The target is a DUF3240 family protein, possibly a single domain of it, with this sequence: MEYLLRLNIPPNLEEDVVDFLLGSDGIKGFQSLPVRGHGLAGAMSIAEQVAGRRQRIQFEIMLDADRLDALLQRLEEAFPVRDAIYWVTPIVRSGRLLATADS

The starting nanobody, numbered sequentially along its chain: QVQLQESGGGLVQAGGSLRLSCAASGSIIGINNMGWYRQAPGKQRELLASITKRGYIFYADSVKDRFTISRDNAKNTVYLQINSLKPEDTAVYYCNSKLFLRGDGLDDYWGQGTQVTVSS

Here is the predicted structure of the unmutated complex.
């Protein structure tokens, strides 16, 4: 069973998280997107207050379900960021669009 | 293996400043977060500040306006500037280095600690 972990973080942490995930076992793939946060927990930074908006990076991480707890624990240890949030959804089905089966 | 060498502690009057240094040596390959903690007598060790290899910084709320962490990657050294010191800042200050290894491994290294004593 596979999960999609979405992790929402401050933008200046993006490259550290990329490096961390590249070194992690059990990750089938990930990507990151710039997003605008609305109603997220935590106080706005000085830059966000000046700009009047909350800029975030959202990671989308595919992994096996049995790896989730270990990854979350390591992320918390590596990046003790109070306003980082995550949520998890099950992946009903995933695959390569072009696949070759061989028996 | 990583070895941490702390310096810069001592006795200082309230309102004063100190700059703590922590030089790291050994195998610092991979993801390496460095940080400063303190432990007052009878209390648990608390995180004060940490910095990632790429320079992302976290501060505990109790110190964010008075303490500044910085890092010199060429020297493998992390610094903590501690300003406007108060008697309640009296503690042993510890440097920490965390290596996040492949396969969910974690190596956690600590210095010996440096005493900071703030007199009124």
């Amino acid at each position: 069973m596979e999960y999609l972990l979405r992790l929402n973080i401050p933008p200046n942490l993006e490259e550290d998280v990329v490096d961390f995930l590249l070194g992690s076992d059990g990750i089938k793939g990930f990507q990151s997107l710039p997003v605008r946060g609305h109603g997220l927990a935590g106080a706005m930074s000085i830059a966000e207050q000046v700009a009047g908006r909350r800029q975030r990076i959202q990671f989308e991480i595919m992994l096996d379900a049995d790896r989730l707890d270990a990854l979350l624990q390591r992320l918390e240890e590596a990046f003790p960021v109070r306003d980082a949030i995550y949520w998890v959804t099950p992946i009903v089905r995933s695959g390569r669009l072009l696949a070759t089966a061989d028996s | 293996q990583v070895q941490l060498q702390e310096s810069g502690g001592g006795l200082v009057q309230a309102g004063g400043s100190l700059r703590l240094s922590c030089a790291a040596s050994g195998s610092i390959i991979g993801i390496n977060n460095m940080g400063w903690y303190r432990q007052a007598p009878g209390k648990q060790r608390e995180l004060l500040a940490s910095i990632t290899k790429r320079g992302y910084i976290f501060y505990a709320d109790s110190v964010k306006d008075r303490f500044t962490i910085s890092r010199d990657n060429a020297k493998n050294t992390v610094y903590l500037q501690i300003n406007s010191l108060k008697p309640e800042d009296t503690a042993v200050y510890y440097c920490n280095s965390k290596l996040f290894l492949r396969g969910d491994g974690l190596d956690d290294y600590w210095g010996q600690g440096t005493q900071v004593t703030v007199s009124s």

All structures and binding effects described here are computed predictions, not experimental measurements.

Mutant 1 made the changes I31V+D104N in the nanobody. I31, in CDR1, had packed against the target's D19 and F20, while D104, in CDR3, had formed salt bridges with its R67 and R74. The pair was computed to be roughly neutral, and the starting sequence remained the working design. The shorter V31 reached D19 but not F20, and N104 traded the salt bridges for hydrogen bonds with the target's D25 and R74, which may have offset the losses.

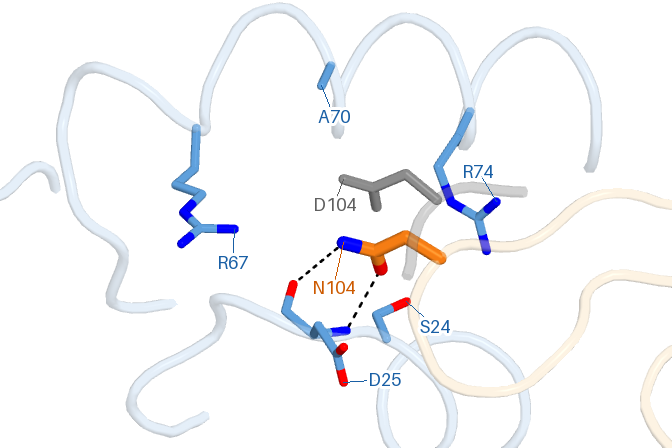
D104N near the target's D25, R67 and R74, with the old side chain gray, the new one orange and target residues blue. Dashes in these pictures mark polar contacts in a single prediction; the text counts only contacts that most of the models share.

Mutant 2 was R54E+R102M. R54, in CDR2, had salt-bridged to the target's E15 and D19 and hydrogen-bonded through its backbone to D16; R102, in CDR3, had only grazed L22 and G23. The result was computed to be strongly unfavorable, with no reliable binding pose. A glutamate facing this acidic patch would probably be repelled, although R102M may have contributed.

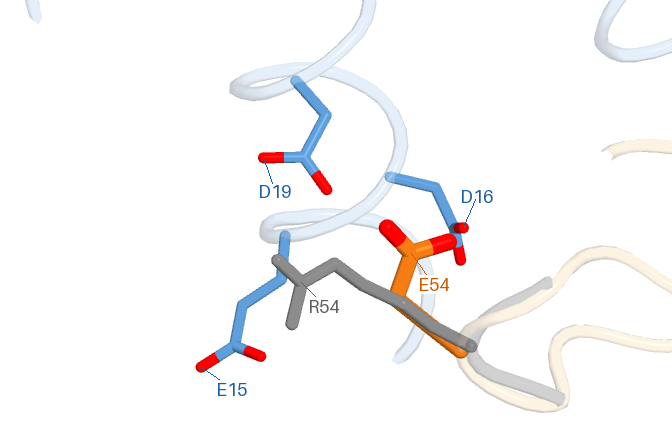
R54E laid onto the earlier pose, beside the target's E15, D16 and D19.

Mutant 3 combined T52H+G103S. T52, in CDR2, had hydrogen-bonded to the target's D16 and packed on F79, and G103, in CDR3, had brushed G23 and D25. These changes were computed to be highly unfavorable, and the complex could not be modelled with confidence. Histidine may have been too bulky for threonine's site, or serine may have restricted a turn that needed glycine.

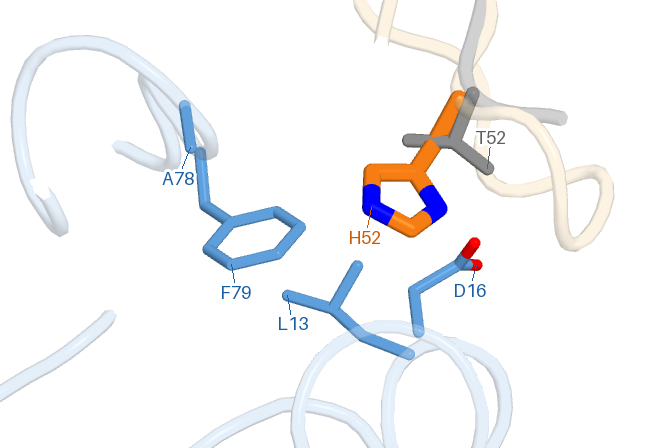
T52H laid onto the earlier pose, among the target's L13, D16, A78 and F79.

In mutant 4, I31W+R54K replaced the isoleucine on the target's D19 and F20 and the arginine bridging E15 and D19. The computed effect was strongly unfavorable, leaving no dependable pose. Lysine kept the charge but lacked arginine's broad hydrogen-bonding group, and tryptophan added considerable bulk; either could have been responsible.

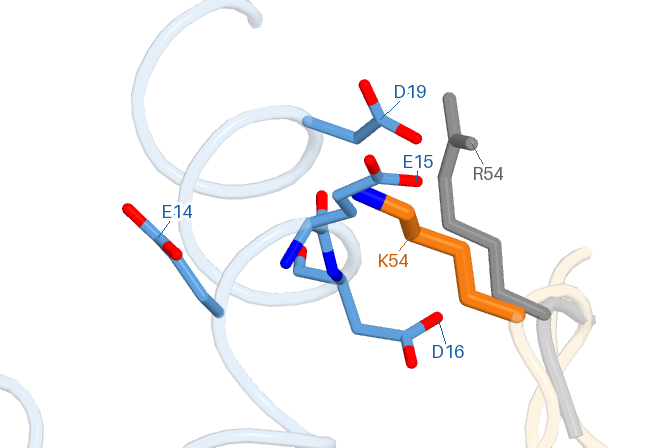
R54K laid onto the earlier pose, near the target's E15, D16 and D19.

Mutant 5 carried N33D+L101F. N33, in CDR1, had hydrogen-bonded to the backbone of the target's A78, whereas L101, in CDR3, had lain at the edge of R74. This too was computed to be very unfavorable, and no convincing pose emerged. Aspartate cannot normally donate a hydrogen bond to a backbone carbonyl, a plausible cause, though the larger F101 was not tested separately.

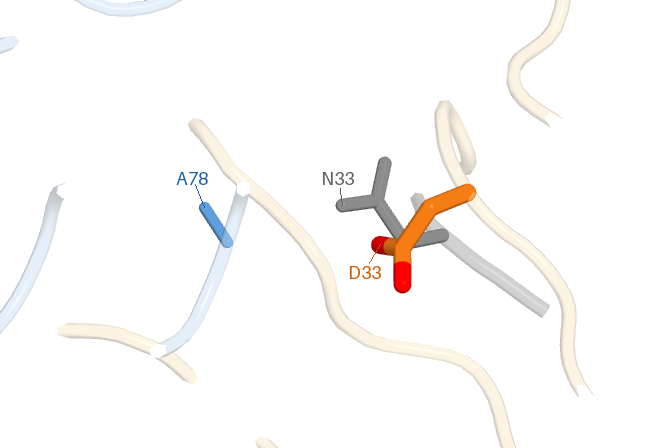
N33D beside the target's A78.

Mutant 6 was Y56F+L106T. Y56, in CDR2, had rested on the target's P10, N12, L13 and V81, and L106, in CDR3, had made slight contact with E77. The combination was computed to be unfavorable, and its pose was uncertain. Tyrosine's hydroxyl may have suited this partly polar patch, or L106 may have supported its own loop.

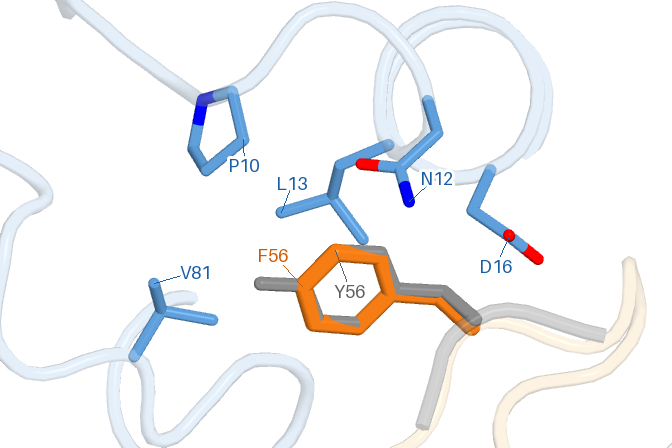
Y56F among the target's P10, N12, L13, D16 and V81.

Mutant 7 introduced D104S+D108E in CDR3. D104 had paired with the target's R67 and R74, while D108 had no lasting target contact. The changes were computed to be favorable, and this became the working design. S104 and G103 now hydrogen-bonded to R74 through their backbones, and the binder's K53 gained a salt bridge to D19, although I31 lost its packing and E108 sat near the like-charged E77. A small neutral residue may have let the loop settle against R74, but neither change was isolated.

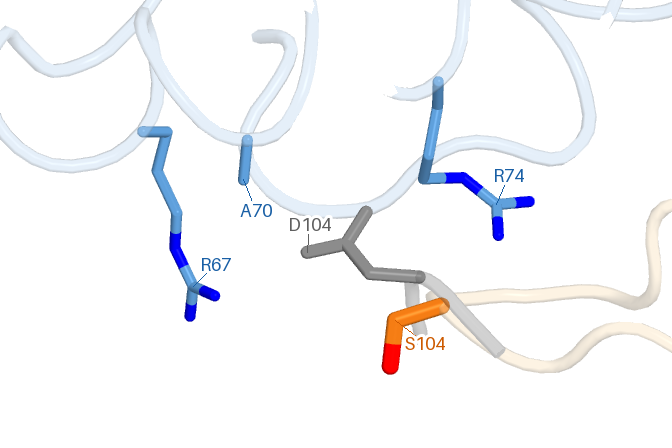
D104S near the target's R67, A70 and R74.

Mutant 8 added I57P+F58I in CDR2. I57 had made no steady contact, and F58 by then packed only on the target's P80. The pair was computed to be favorable and was carried forward. P57 still made no steady contact, but I58 packed across F79, P80 and V81. The binder's I31 regained its packing and K98 formed a salt bridge to E77, while the K53–D19 and G103–R74 interactions disappeared. A branched side chain probably fitted this hydrophobic loop better than a flat ring, and proline may have stiffened CDR2.

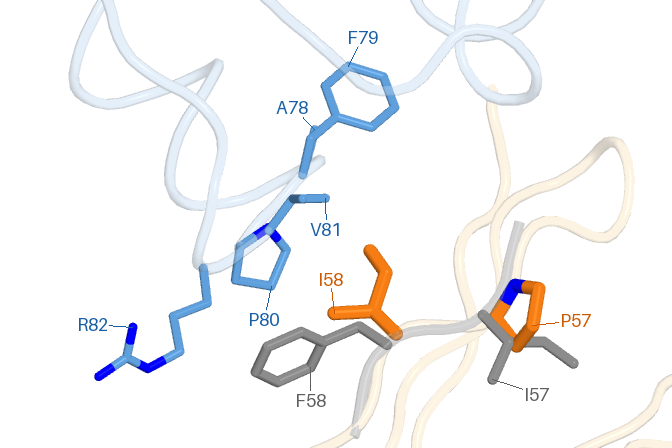
F58I and I57P beside the target's A78 to R82.

Mutant 9 was R54K+S104G. R54 had engaged the target's E15, D16 and D19, and the backbone of S104 had bonded to R74. Together the changes were computed to be strongly unfavorable, with no trustworthy pose. Lysine had now appeared at 54 in two poor mutants, but glycine could also have made CDR3 too flexible.

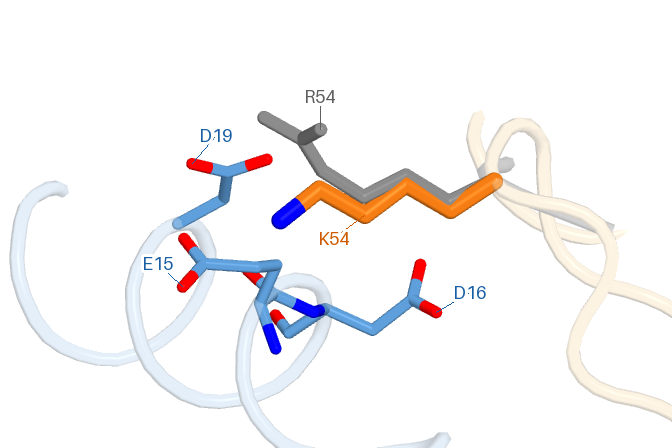
R54K laid onto the earlier pose, facing the target's E15, D16 and D19.

Mutant 10 paired I31M+R54N. I31 had packed on the target's D19 and F20, and R54 had lain against E15 and D16 with a salt bridge to D19. The outcome was computed to be favorable, so both changes entered the working design. M31 had no steady contact, whereas N54 hydrogen-bonded to D16 and D19, and the binder's K53 recovered its salt bridge to D19. A short neutral donor may have suited the acidic helix while leaving room for K53 to supply the charge, though a contribution from M31 could not be excluded.

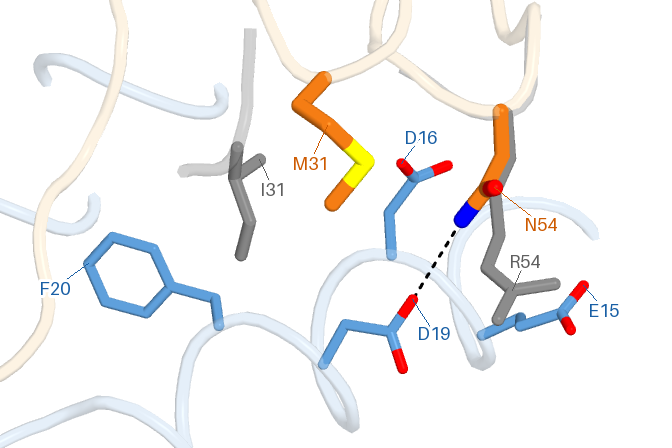
R54N and I31M near the target's E15, D16, D19 and F20.

In mutant 11, Y56K+L106I replaced the ring lying on the target's P10, N12 and L13 and a leucine that skimmed R74 and E77. This was computed to be highly unfavorable and gave no credible pose. A flexible, charged lysine was probably a poor substitute for an aromatic surface, but position 106 had again changed alongside it.

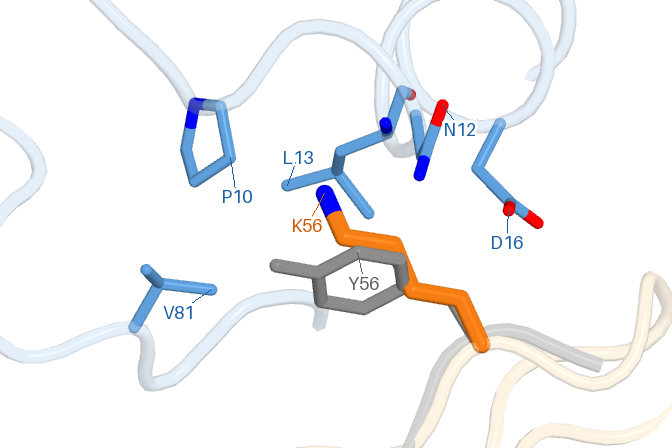
Y56K laid onto the earlier pose, near the target's P10, N12 and L13.

Mutant 12 was N54R+S104G. N54 had hydrogen-bonded to the target's D16 and D19, and S104 to R74. The computed result was very unfavorable, again without a reliable pose. Since earlier working designs had accommodated arginine at 54, glycine at 104 seemed the likelier cause.

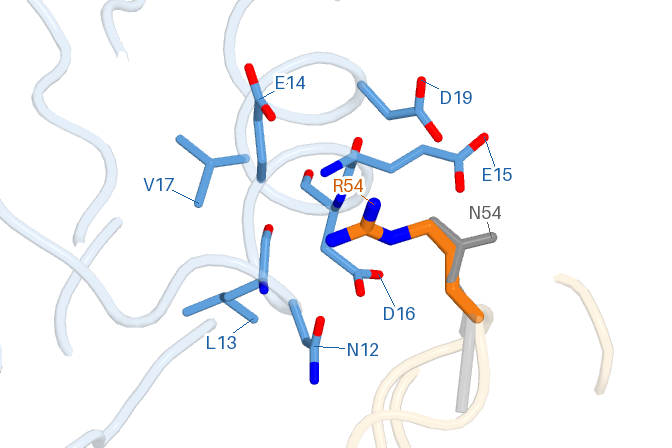
N54R laid onto the earlier pose, beside the target's E15, D16 and D19.

Mutant 13 joined Y56F+S104G, altering the tyrosine on the target's P10, N12 and L13 and the serine at R74. It was computed to be strongly unfavorable. The pose shifted, neither new residue held a steady contact, and the binder lost K98's packing on E77 and G103's bond to G23. Every mutant containing S104G had fared poorly, consistent with a loosened CDR3, but so had both containing Y56F.

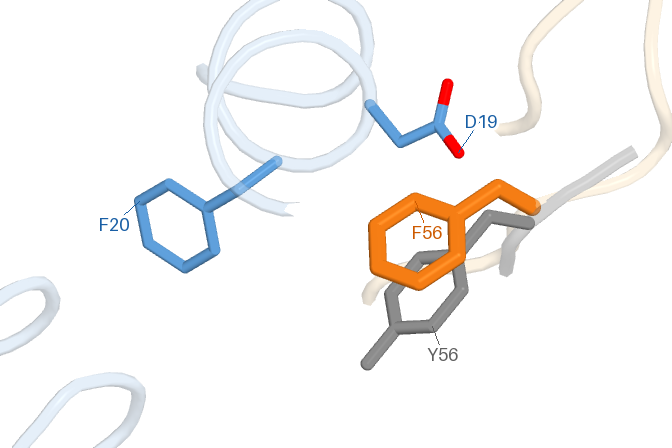
Y56F with the old binder laid onto the new pose, near the target's D19 and F20.

Mutant 14 carried I58S+G103S. I58 had covered the target's F79, P80 and V81, and G103 had made a backbone-to-backbone hydrogen bond with G23. The pair was computed to be very unfavorable. S58 only grazed P80 and V81, and S103 merely brushed D25. Losing both hydrophobic packing and the backbone bond probably outweighed a new contact between the binder's Y56 and V81.

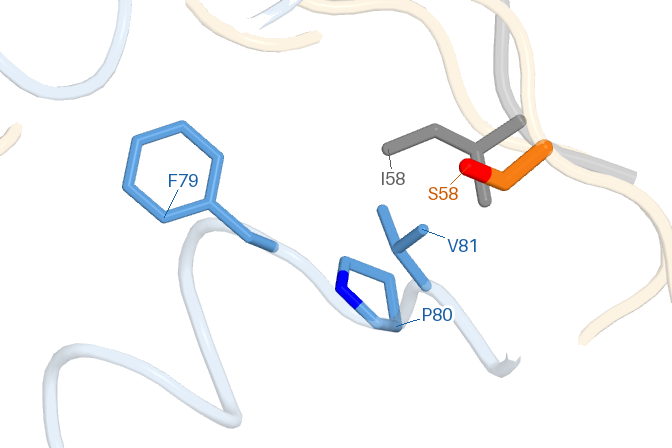
I58S beside the target's F79, P80 and V81.

Mutant 15 was N33T+K53R. N33 had bonded to the backbone of the target's A78, and K53, in CDR2, had salt-bridged to D19. The changes were computed to be strongly unfavorable. The nanobody adopted a different pose, in which R53 still paired with D19 but T33 bonded to the D19 backbone and packed on L22. Threonine may have been too short to reach A78, removing an anchor, although arginine could also have driven the move.

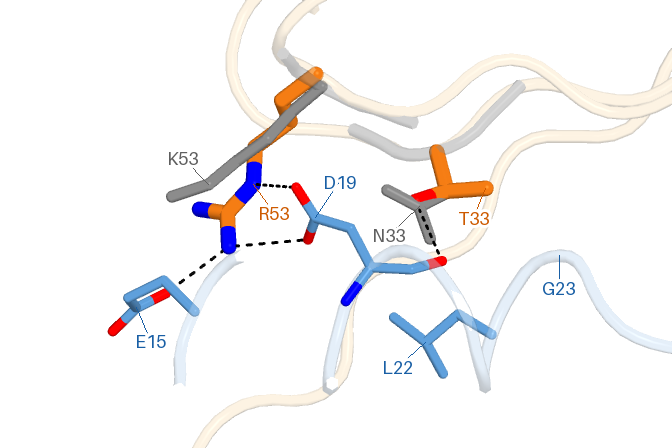
K53R and N33T with the old binder laid onto the new pose, near the target's E15, D19, L22 and G23.

Mutant 16 made F100R+G103P in CDR3. F100 had packed on the target's F20, E77 and A78, and G103 had bonded to G23. The computed effect was highly unfavorable. R100 lay against the like-charged R74, P103 only skimmed D25, and the binder's S104 and G105 lost their backbone bonds to R74. Lost aromatic packing, charge repulsion and proline's rigid backbone, which lacks an amide hydrogen, could all have contributed.

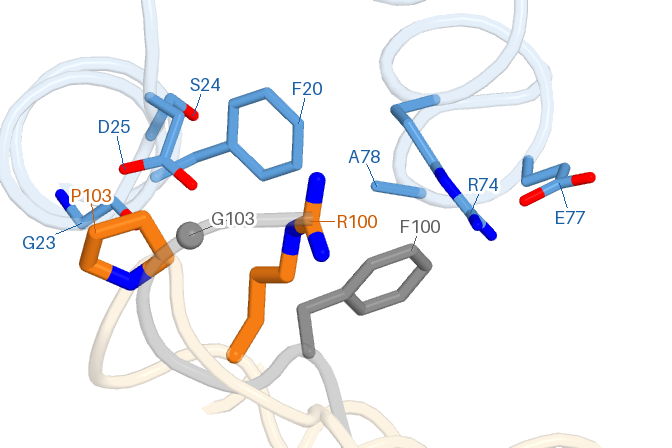
F100R and G103P near the target's F20, G23, D25, R74, E77 and A78.

Mutant 17 was I58A+G105A. I58 had packed on the target's F79, P80 and V81, and G105, in CDR3, had bonded to R74 through its backbone. This was computed to be unfavorable. Both alanines made only glancing contacts, although the binder's Y56 picked up V81 and S104 packed on R74. Alanine was probably too small at 58, as serine had been, and may have distorted the loop at 105.

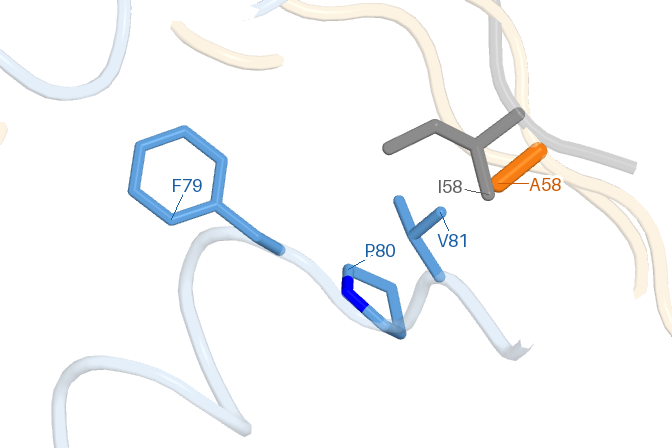
I58A beside the target's F79, P80 and V81.

The best design overall was mutant 10, carrying I31M+R54N+I57P+F58I+D104S+D108E. It was computed to be far more favorable than the start, with a moderately confident predicted interface.

Its sequence: QVQLQESGGGLVQAGGSLRLSCAASGSIIGMNNMGWYRQAPGKQRELLASITKNGYPIYADSVKDRFTISRDNAKNTVYLQINSLKPEDTAVYYCNSKLFLRGSGLDEYWGQGTQVTVSS

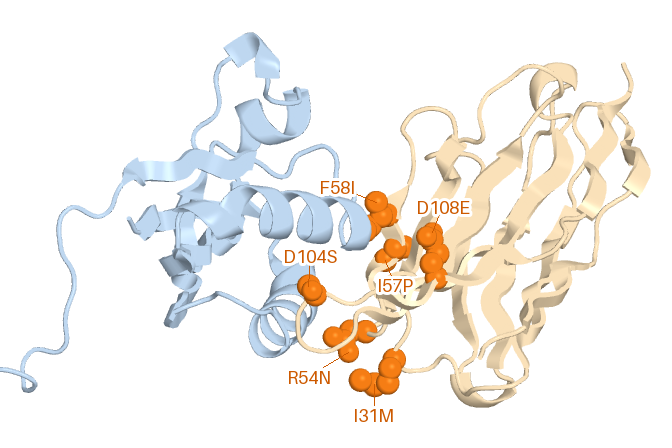
The final complex, with the target pale blue, the binder pale orange and the changed side chains as orange spheres.

Against this target, the predictions favored hydrogen-bond donors and a positive charge facing the acidic D16 and D19, supplied by the binder's T52, N54 and K53. They favored hydrophobic cover nearby: tyrosine at 56 on the target's P10, N12 and L13, isoleucine at 58 on F79 to V81, and phenylalanine at 100 on F20 and A78. The binder's N33 held the A78 backbone, and its D61 and K98 paired with R82 and E77. Around the target's G23 and R74, the predictions favored backbone hydrogen bonds from a compact G103, S104 and G105, with no need for an acidic side chain at 104.

Because changes came in pairs, the warnings remain inferences. The predictions argued against glutamate or lysine at binder position 54, bulk at 52, small residues at 58, arginine at 100, glycine at 104, and replacing N33, Y56, G103 or G105.